The target is the CAI-1 autoinducer sensor kinase/phosphatase CqsS from an unclassified Flavobacterium.

Target sequence: MDNEAVVDCGVEKRQINTTNNILPDVYDLGGKTILVVEDNSINQMVIKMITKKWLNTTVIYANNGQEGIEVIKTNKIDIVLMDLQMPVMDGYGATQAIRSGAAGLENVAIPIIAVTADVMEVTKKQIEQIGMNNYISKPIKKQELYEMVKELVF

Starting nanobody, numbered sequentially: EVQLLESGGGEVQPGGSLRLSCAASGFTLDEYIMSWYRQAPGKQREWVSHIYNKKYIDYAESVKGRFTISRDNAKNTLYLQMSSLRAEDTAVYYCARLVRLKDRFTLVWGQGTLVTVKP

Predicted structure:
């Protein structure tokens, strides 16, 4: 038996403390609104099922980048989940529109998480360069999505 | 030191044309999201157009088909070619660059150039 509970020696980096084995049964975003920009109805359904029991959470869906821009203009959006490949306007084009102020100067800094099946280094660099805050790989995992959203929103 | 200097504004008749320039120093234009904005007297500053890496170009609906954004990498200069000008296009025009400061994004502005379309 060892009462020294030193698990790691982190420096000035952010760390998610996962030392206990109990996952929260309740997910809660405190009144925040997620915009999901995704053209595939099955992928939208996956996100609906993941967030189904999240408390104080509003989720709005857009079927392409241009629809996403219009939702941002007419709603208060706290974070965007942006699929990268979509018809009409892809996720890169939509991100550029948000960052350039085309969706309103007040929305230039909205957190954007790229949703992608492609995690190659060139894709990660493109995500950063176009102004996305982070990425999550498909298939989306509930705990990972929740923790990333909370970190970017709060 | 990042600097943006707009030029090319002036007075023009309705239906006329002007070309605005934004000379950039301290950075290479094609690596960044670049935008044109305008501010009419007594109104809020509004987005006109943006360009990133020649691949991603878009325009406000009110100027689509009349304005063209472009750049010259050799001169490190952003352009806005304006045609079929209307009285409602009268404004100070600003060039802007997107900047990332740690975990937030903001715009850095030039000083602006005045375009006046005579009534």
């Amino acid at each position: 038996m060892d009462n020294e509970a030193v698990v790691d020696c982190g420096v000035e980096k952010r760390q998610i403390n996962t030392t206990n084995n109990i996952l929260p049964d309740v997910y809660d975003l405190g009144g925040k609104t997620i915009l999901v920009v995704e053209d595939n109805s099955i992928n939208q359904m996956v996100i609906k099922m993941i967030t189904k029991k999240w408390l104080n959470t509003t989720v709005i869906y857009a079927n392409n980048g241009q629809e996403g821009i219009e939702v941002i203009k007419t709603n208060k959006i706290d974070i965007v989940l942006m699929d990268l490949q979509m018809p009409v306007m892809d996720g890169y084009g939509a991100t550029q529109a948000i960052r350039s102020g085309a969706a309103g100067l007040e929305n230039v800094a909205i957190p954007i998480i790229a949703v992608t099946a492609d995690v190659m280094e060139v894709t990660k660099k493109q995500i950063e360069q176009i102004g996305m805050n982070n990425y999550i790989s498909k298939p989306i995992k509930k705990q990972e999505l929740y923790e990333m959203v909370k970190e970017l929103v709060f | 030191e990042v600097q943006l200097l707009e030029s090319g504004g002036g007075e023009v008749q309705p239906g006329g044309s002007l070309r605005l320039s934004c000379a950039a120093s301290g950075f290479t234009l094609d690596e960044y999201i670049m935008s044109w904005y305008r501010q009419a007297p007594g109104k809020q500053r509004e987005w006109v157009s943006h360009i990133y890496n020649k691949k991603y170009i878009d325009y406000a609906e009110s100027v689509k088909g009349r304005f063209t954004i472009s750049r010259d990498n050799a001169k490190n200069t952003l352009y806005l070619q304006m045609s079929s000008l209307r009285a409602e296009d009268t404004a100070v025009y600003y060039c802007a660059r997107l900047v990332r400061l740690k975990d937030r994004f903001t715009l850095v502005w030039g000083q602006g150039t005045l375009v006046t379309v005579k009534p």

All structures and binding effects here come from computation, not experiment.

## Step 1: H50Y

Q: The binder's H50, in CDR2, rests against target Q96, A97 and S100 and hydrogen-bonds to S100. What does H50Y do?

A: It scores about level with the starting design, which stays in place. Tyrosine touches the same residues without the hydrogen bond. Elsewhere, binder S35 gains a hydrogen bond and Y56 loses one, so the changes may cancel out.

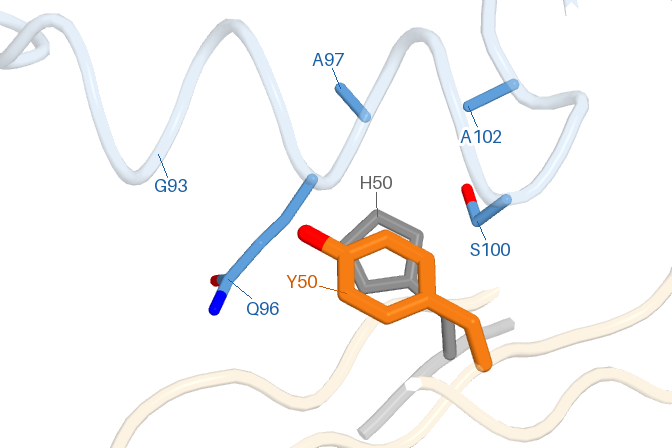
H50Y beside target Q96, A97 and S100, with the old side chain gray, the new one orange and target residues blue. These views use one predicted model apiece and draw its polar contacts as dashes; the text goes by what most predictions agree on, which may be fewer bonds.

## Step 2: Y56L/R100Y

Q: Binder Y56 lies against target Y92, G93 and Q96, and its backbone bonds to Q96. In CDR3, binder R100 grazes target E128, M132 and N133. How does Y56L/R100Y fare?

A: The pair is predicted to diminish binding and is dropped. With no reliable model of the complex, contacts cannot explain why.

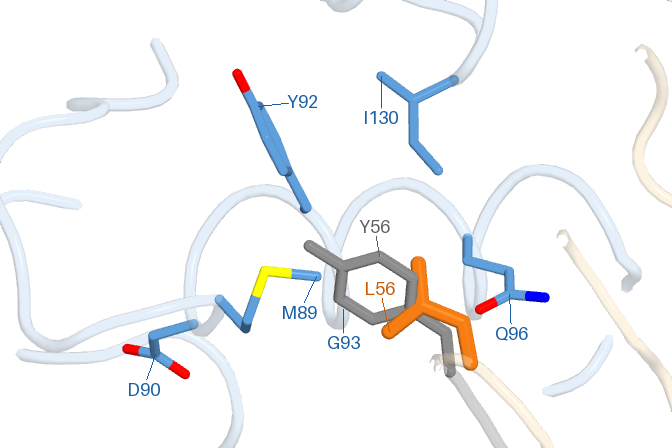
Y56L near target Y92, G93 and Q96.

## Step 3: Y56K/L98E

Q: Y56K/L98E replaces the same tyrosine along with CDR3's L98, which leans on target R99. Do charges suit these positions?

A: This variant scores below the starting design, and its placement is uncertain. Both variants lacking binder Y56 do worse, suggesting that its ring matters, though neither changes it alone.

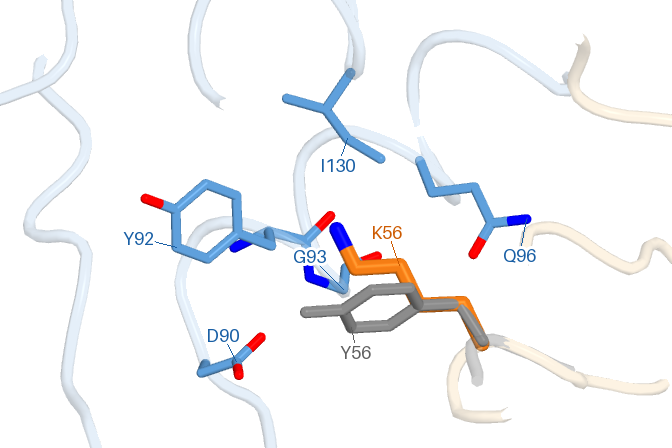
Y56K, overlaid on the earlier design's pose, near target D90, Y92 and Q96.

## Step 4: Y52G/F105Y

Q: The binder's Y52, in CDR2, contacts target Q96 and I130, while its F105, in CDR3, contacts target R99 and G131. What comes of Y52G/F105Y?

A: It is predicted to boost binding and becomes the best design so far. Binder G52 only brushes Q96. Y105 keeps the old ring's contacts, reaches target M132 and N133, and hydrogen-bonds to the backbone of E128 and M132. Binder R100 also gains a salt bridge to E128. The added hydroxyl may anchor CDR3, or removing Y52 may let the binder settle differently.

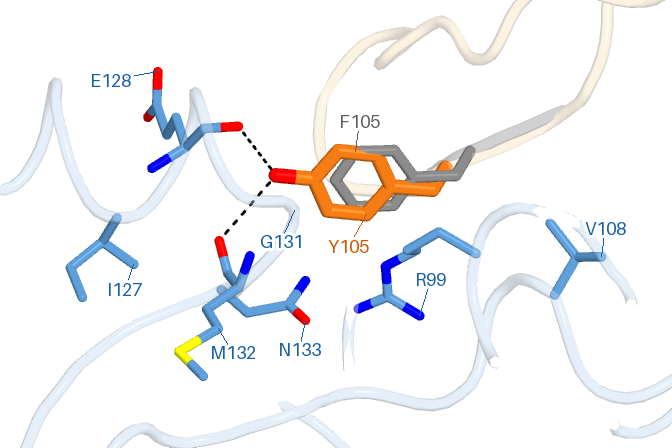
F105Y among target R99, E128, G131, M132 and N133.

## Step 5: D103G

Q: Binder D103, in CDR3, makes only faint contact with target N133. What happens with D103G?

A: The mutation is predicted to be helpful and is kept. The G103 backbone hydrogen-bonds to N133, and binder H50 regains a contact with target Q96. Glycine's flexibility probably helps the loop turn toward the target.

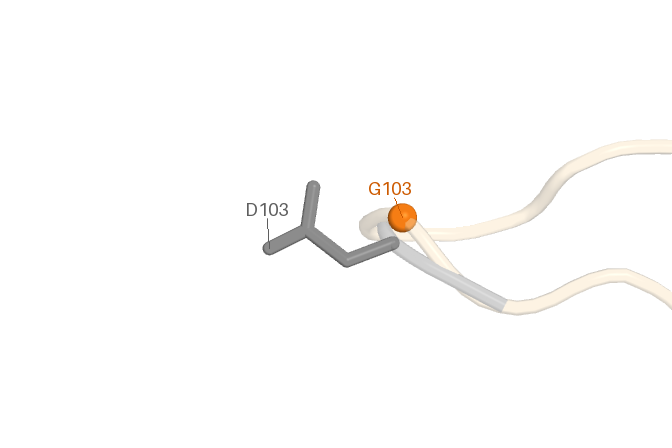
D103G, with no target residue close enough to be drawn.

## Step 6: L98Y/Y105L/L107N

Q: In the binder's CDR3, L98 touches target R99, L107 touches target V108, and Y105 lies along target R99, G131 and M132. What is the effect of L98Y/Y105L/L107N?

A: It scores far below the best design so far and yields no dependable bound structure. Crowding at 98 or lost packing at 105 or 107 could each be responsible.

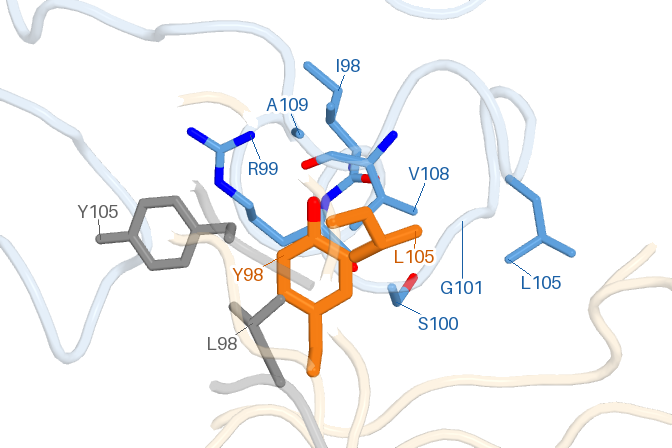
Y105L and L98Y, overlaid on the earlier design's pose, near target R99, V108 and A109.

## Step 7: L107V

Q: What if L107V alone shortens the binder side chain that meets target V108?

A: This is predicted to be very harmful, so leucine stays. Valine merely skims target L105 and V108. Binder Y37 loses its packing against target S100, and binder Y105 loses its hydrogen bond to target M132. A few contacts form elsewhere, but leucine's reach seems important for seating the binder on this hydrophobic patch.

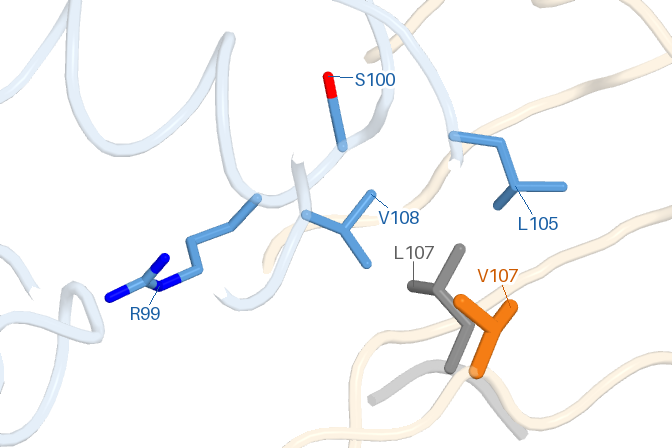
L107V beside target L105 and V108.

## Step 8: Y105I

Q: Binder Y105 covers target R99, G131 and M132 and bonds to the M132 backbone. How does Y105I compare?

A: It is predicted to diminish binding sharply and is discarded. No trustworthy pose emerges, but a branched side chain probably cannot match the broad, flat surface of a ring.

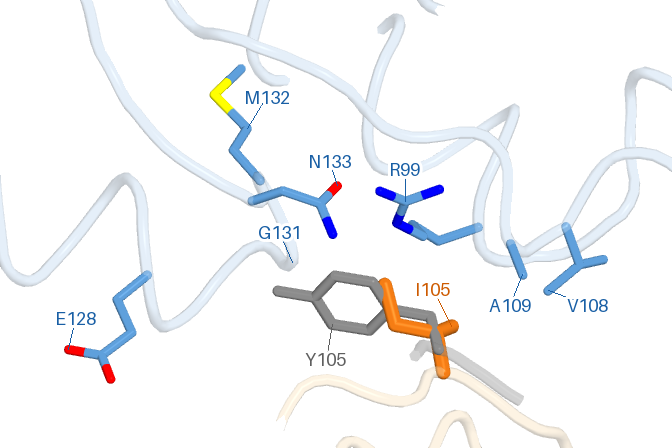
Y105I near target R99, G131 and M132.

## Step 9: S35D

Q: Binder S35, in CDR1, is just within reach of target S100. What does S35D bring?

A: The variant scores far below the best design so far and cannot be placed reliably. One possible cause is that aspartate buries a charge with no partner to offset it.

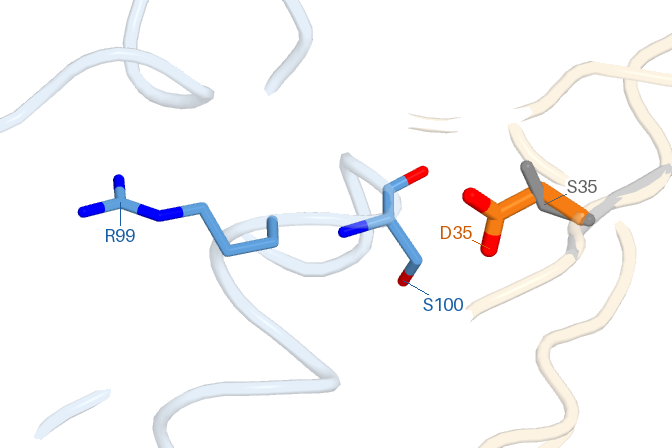
S35D, overlaid on the earlier design's pose, near target R99 and S100.

## Step 10: I33R/R104F/L107I

Q: The binder's I33 in CDR1, and R104 and L107 in CDR3, contact target Q96, A109 and V108 respectively. How does I33R/R104F/L107I do?

A: The combination is predicted to be very harmful and is dropped, with its bound arrangement unresolved. Isoleucine branches near the backbone, as valine does, so it may repeat the problem at 107, but either other mutation could be to blame.

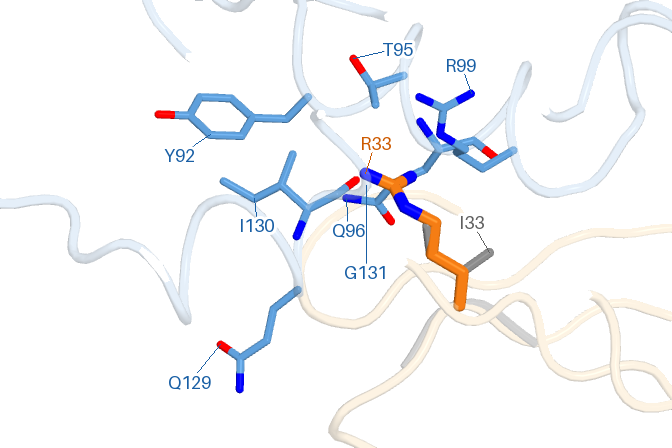
I33R, overlaid on the earlier design's pose, near target Q96, R99 and I130.

## Step 11: G52R/T106R

Q: Binder G52 lightly touches target Q96, and binder T106, in CDR3, does the same to target V108. What follows from G52R/T106R?

A: It scores far below the best design so far. There is no dependable complex to inspect, though the long, positive side chains might crowd the interface or repel target R99.

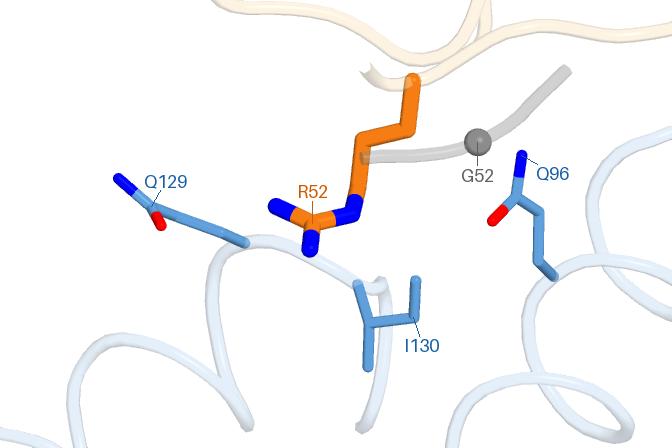
G52R near target Q96, Q129 and I130.

## Step 12: L98G

Q: Binder L98 sits against target R99. What happens when L98G removes its side chain?

A: The mutation is predicted to boost binding and is carried forward. G98 makes no lasting target contact. However, binder Y105 now reaches target V108, and binder R100 bonds to the backbone of target G131, despite nearing the like charge of R99. Binder G103 and Y105 lose their hydrogen bonds to the target. Extra room or flexibility may let CDR3 find a better overall fit.

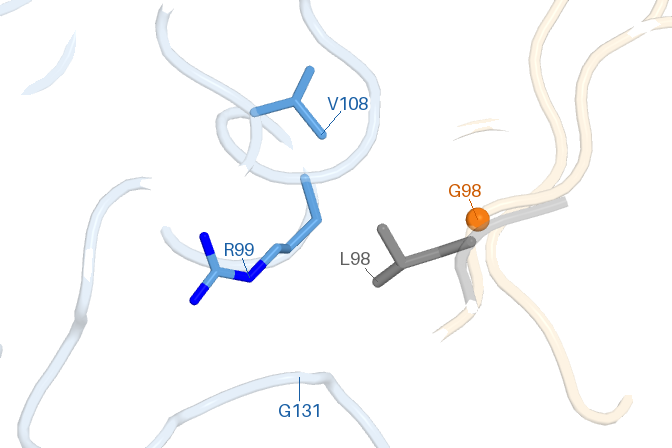
L98G near target R99, V108 and G131.

## Step 13: Y56H/T106W

Q: Binder Y56 now hydrogen-bonds to target D90 and lies against Y92, G93 and Q96, while binder T106 grazes target V108. Where does Y56H/T106W land?

A: It scores far below the best design so far, without a credible pose. Histidine may cover the tyrosine's site poorly, or tryptophan may be too bulky at 106.

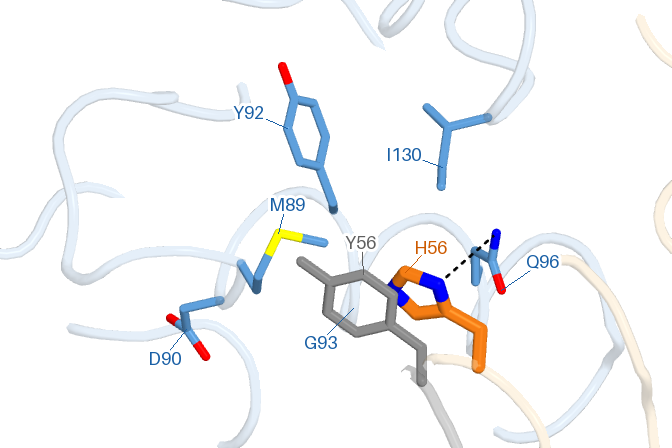
Y56H beside target D90, Y92, G93 and Q96.

## Step 14: H50F/K54L/R100K

Q: Binder H50 contacts target A97 and bonds to S100, while CDR2's K54 has no consistent partner. Binder R100 bonds to the backbone of target G131 and M132, close to target R99. What does H50F/K54L/R100K do?

A: It scores above the best design so far and takes its place. Binder F50 lies over target Q96, A97 and S100. Binder L54 nestles against target Y92, Q126 and I130, and its backbone bonds to Q96. Binder K100 only brushes target M132. The binder's I33 and N53 also pick up target I130 and Q129 respectively. Added hydrophobic packing and less repulsion from R99 are plausible reasons, but no mutation can be credited alone.

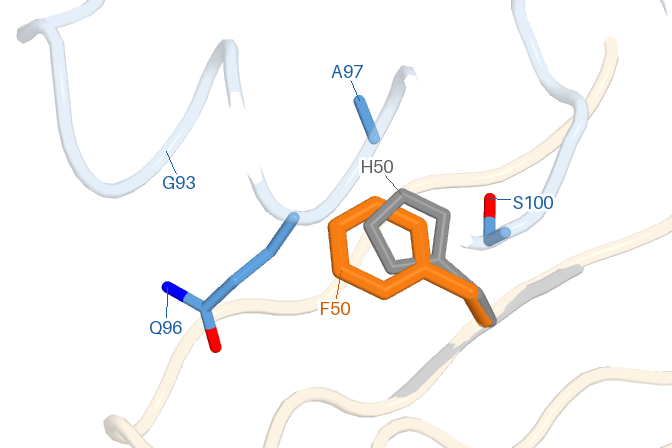
H50F beside target Q96, A97 and S100.

## Step 15: N53I/Y105Q

Q: Binder N53 hydrogen-bonds to target Q96 and the Q129 backbone, and binder Y105 contacts target R99, V108, A109 and G131. What is the result of N53I/Y105Q?

A: The pair is predicted to be harmful and is not kept. Binder I53 retains its backbone bond to Q96 but only touches Q129, and binder Q105 scarcely reaches V108 and A109. Binder L54 also loses its bond to Q96. The binder's V99 and L101 gain contact with target R99, apparently too little to compensate.

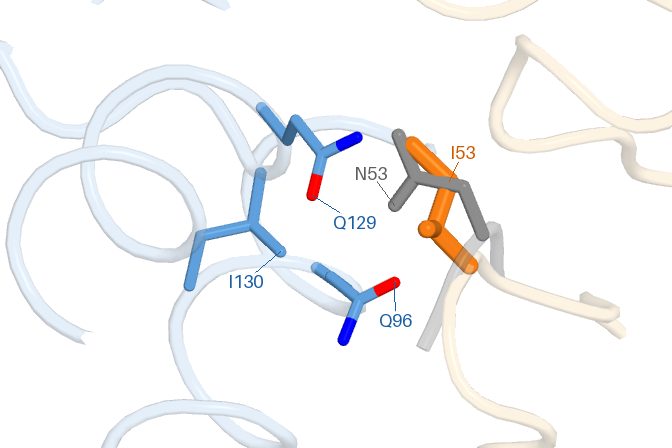
N53I near target Q96, Q129 and I130.

## What this target wants

The best design overall comes from step 14. It carries H50F/Y52G/K54L/L98G/R100K/D103G/F105Y and scores far above the start, with a confidently predicted interface.

Final sequence: EVQLLESGGGEVQPGGSLRLSCAASGFTLDEYIMSWYRQAPGKQREWVSFIGNLKYIDYAESVKGRFTISRDNAKNTLYLQMSSLRAEDTAVYYCARGVKLKGRYTLVWGQGTLVTVKP

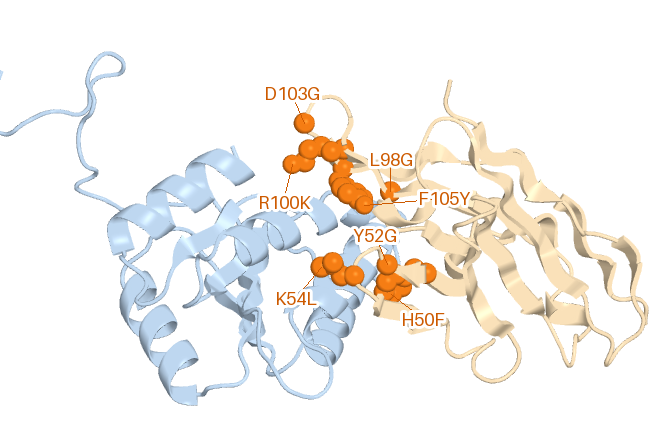
The final complex, with the target pale blue, the binder pale orange and side chains that differ from the start as orange spheres.

The predictions favor aromatic and hydrophobic side chains over the target helix spanning Y92 to S100 and the neighboring I130. Binder I33, F50, L54 and Y56 provide that cover. Hydrogen bonds join binder Y56 to target D90, and the backbones of binder N53 and L54 to target Q96. The binder's framework aromatics Y37, W47 and W109 hold the target stretch from S100 to L105.

In CDR3, they favor an aromatic ring at 105, here tyrosine, against target R99, V108, A109 and G131, and leucine at 107 against V108. Binder R104 adds contact with target A109. Glycine is favored at both 98 and 103, probably because it lets the loop adjust.

The clearest things to avoid in the binder are valine at 107, isoleucine at 105 and aspartate at 35, each predicted to be very harmful alone. Replacing Y56 or putting large residues at 106 also looks unfavorable, though that evidence comes only from combined mutations.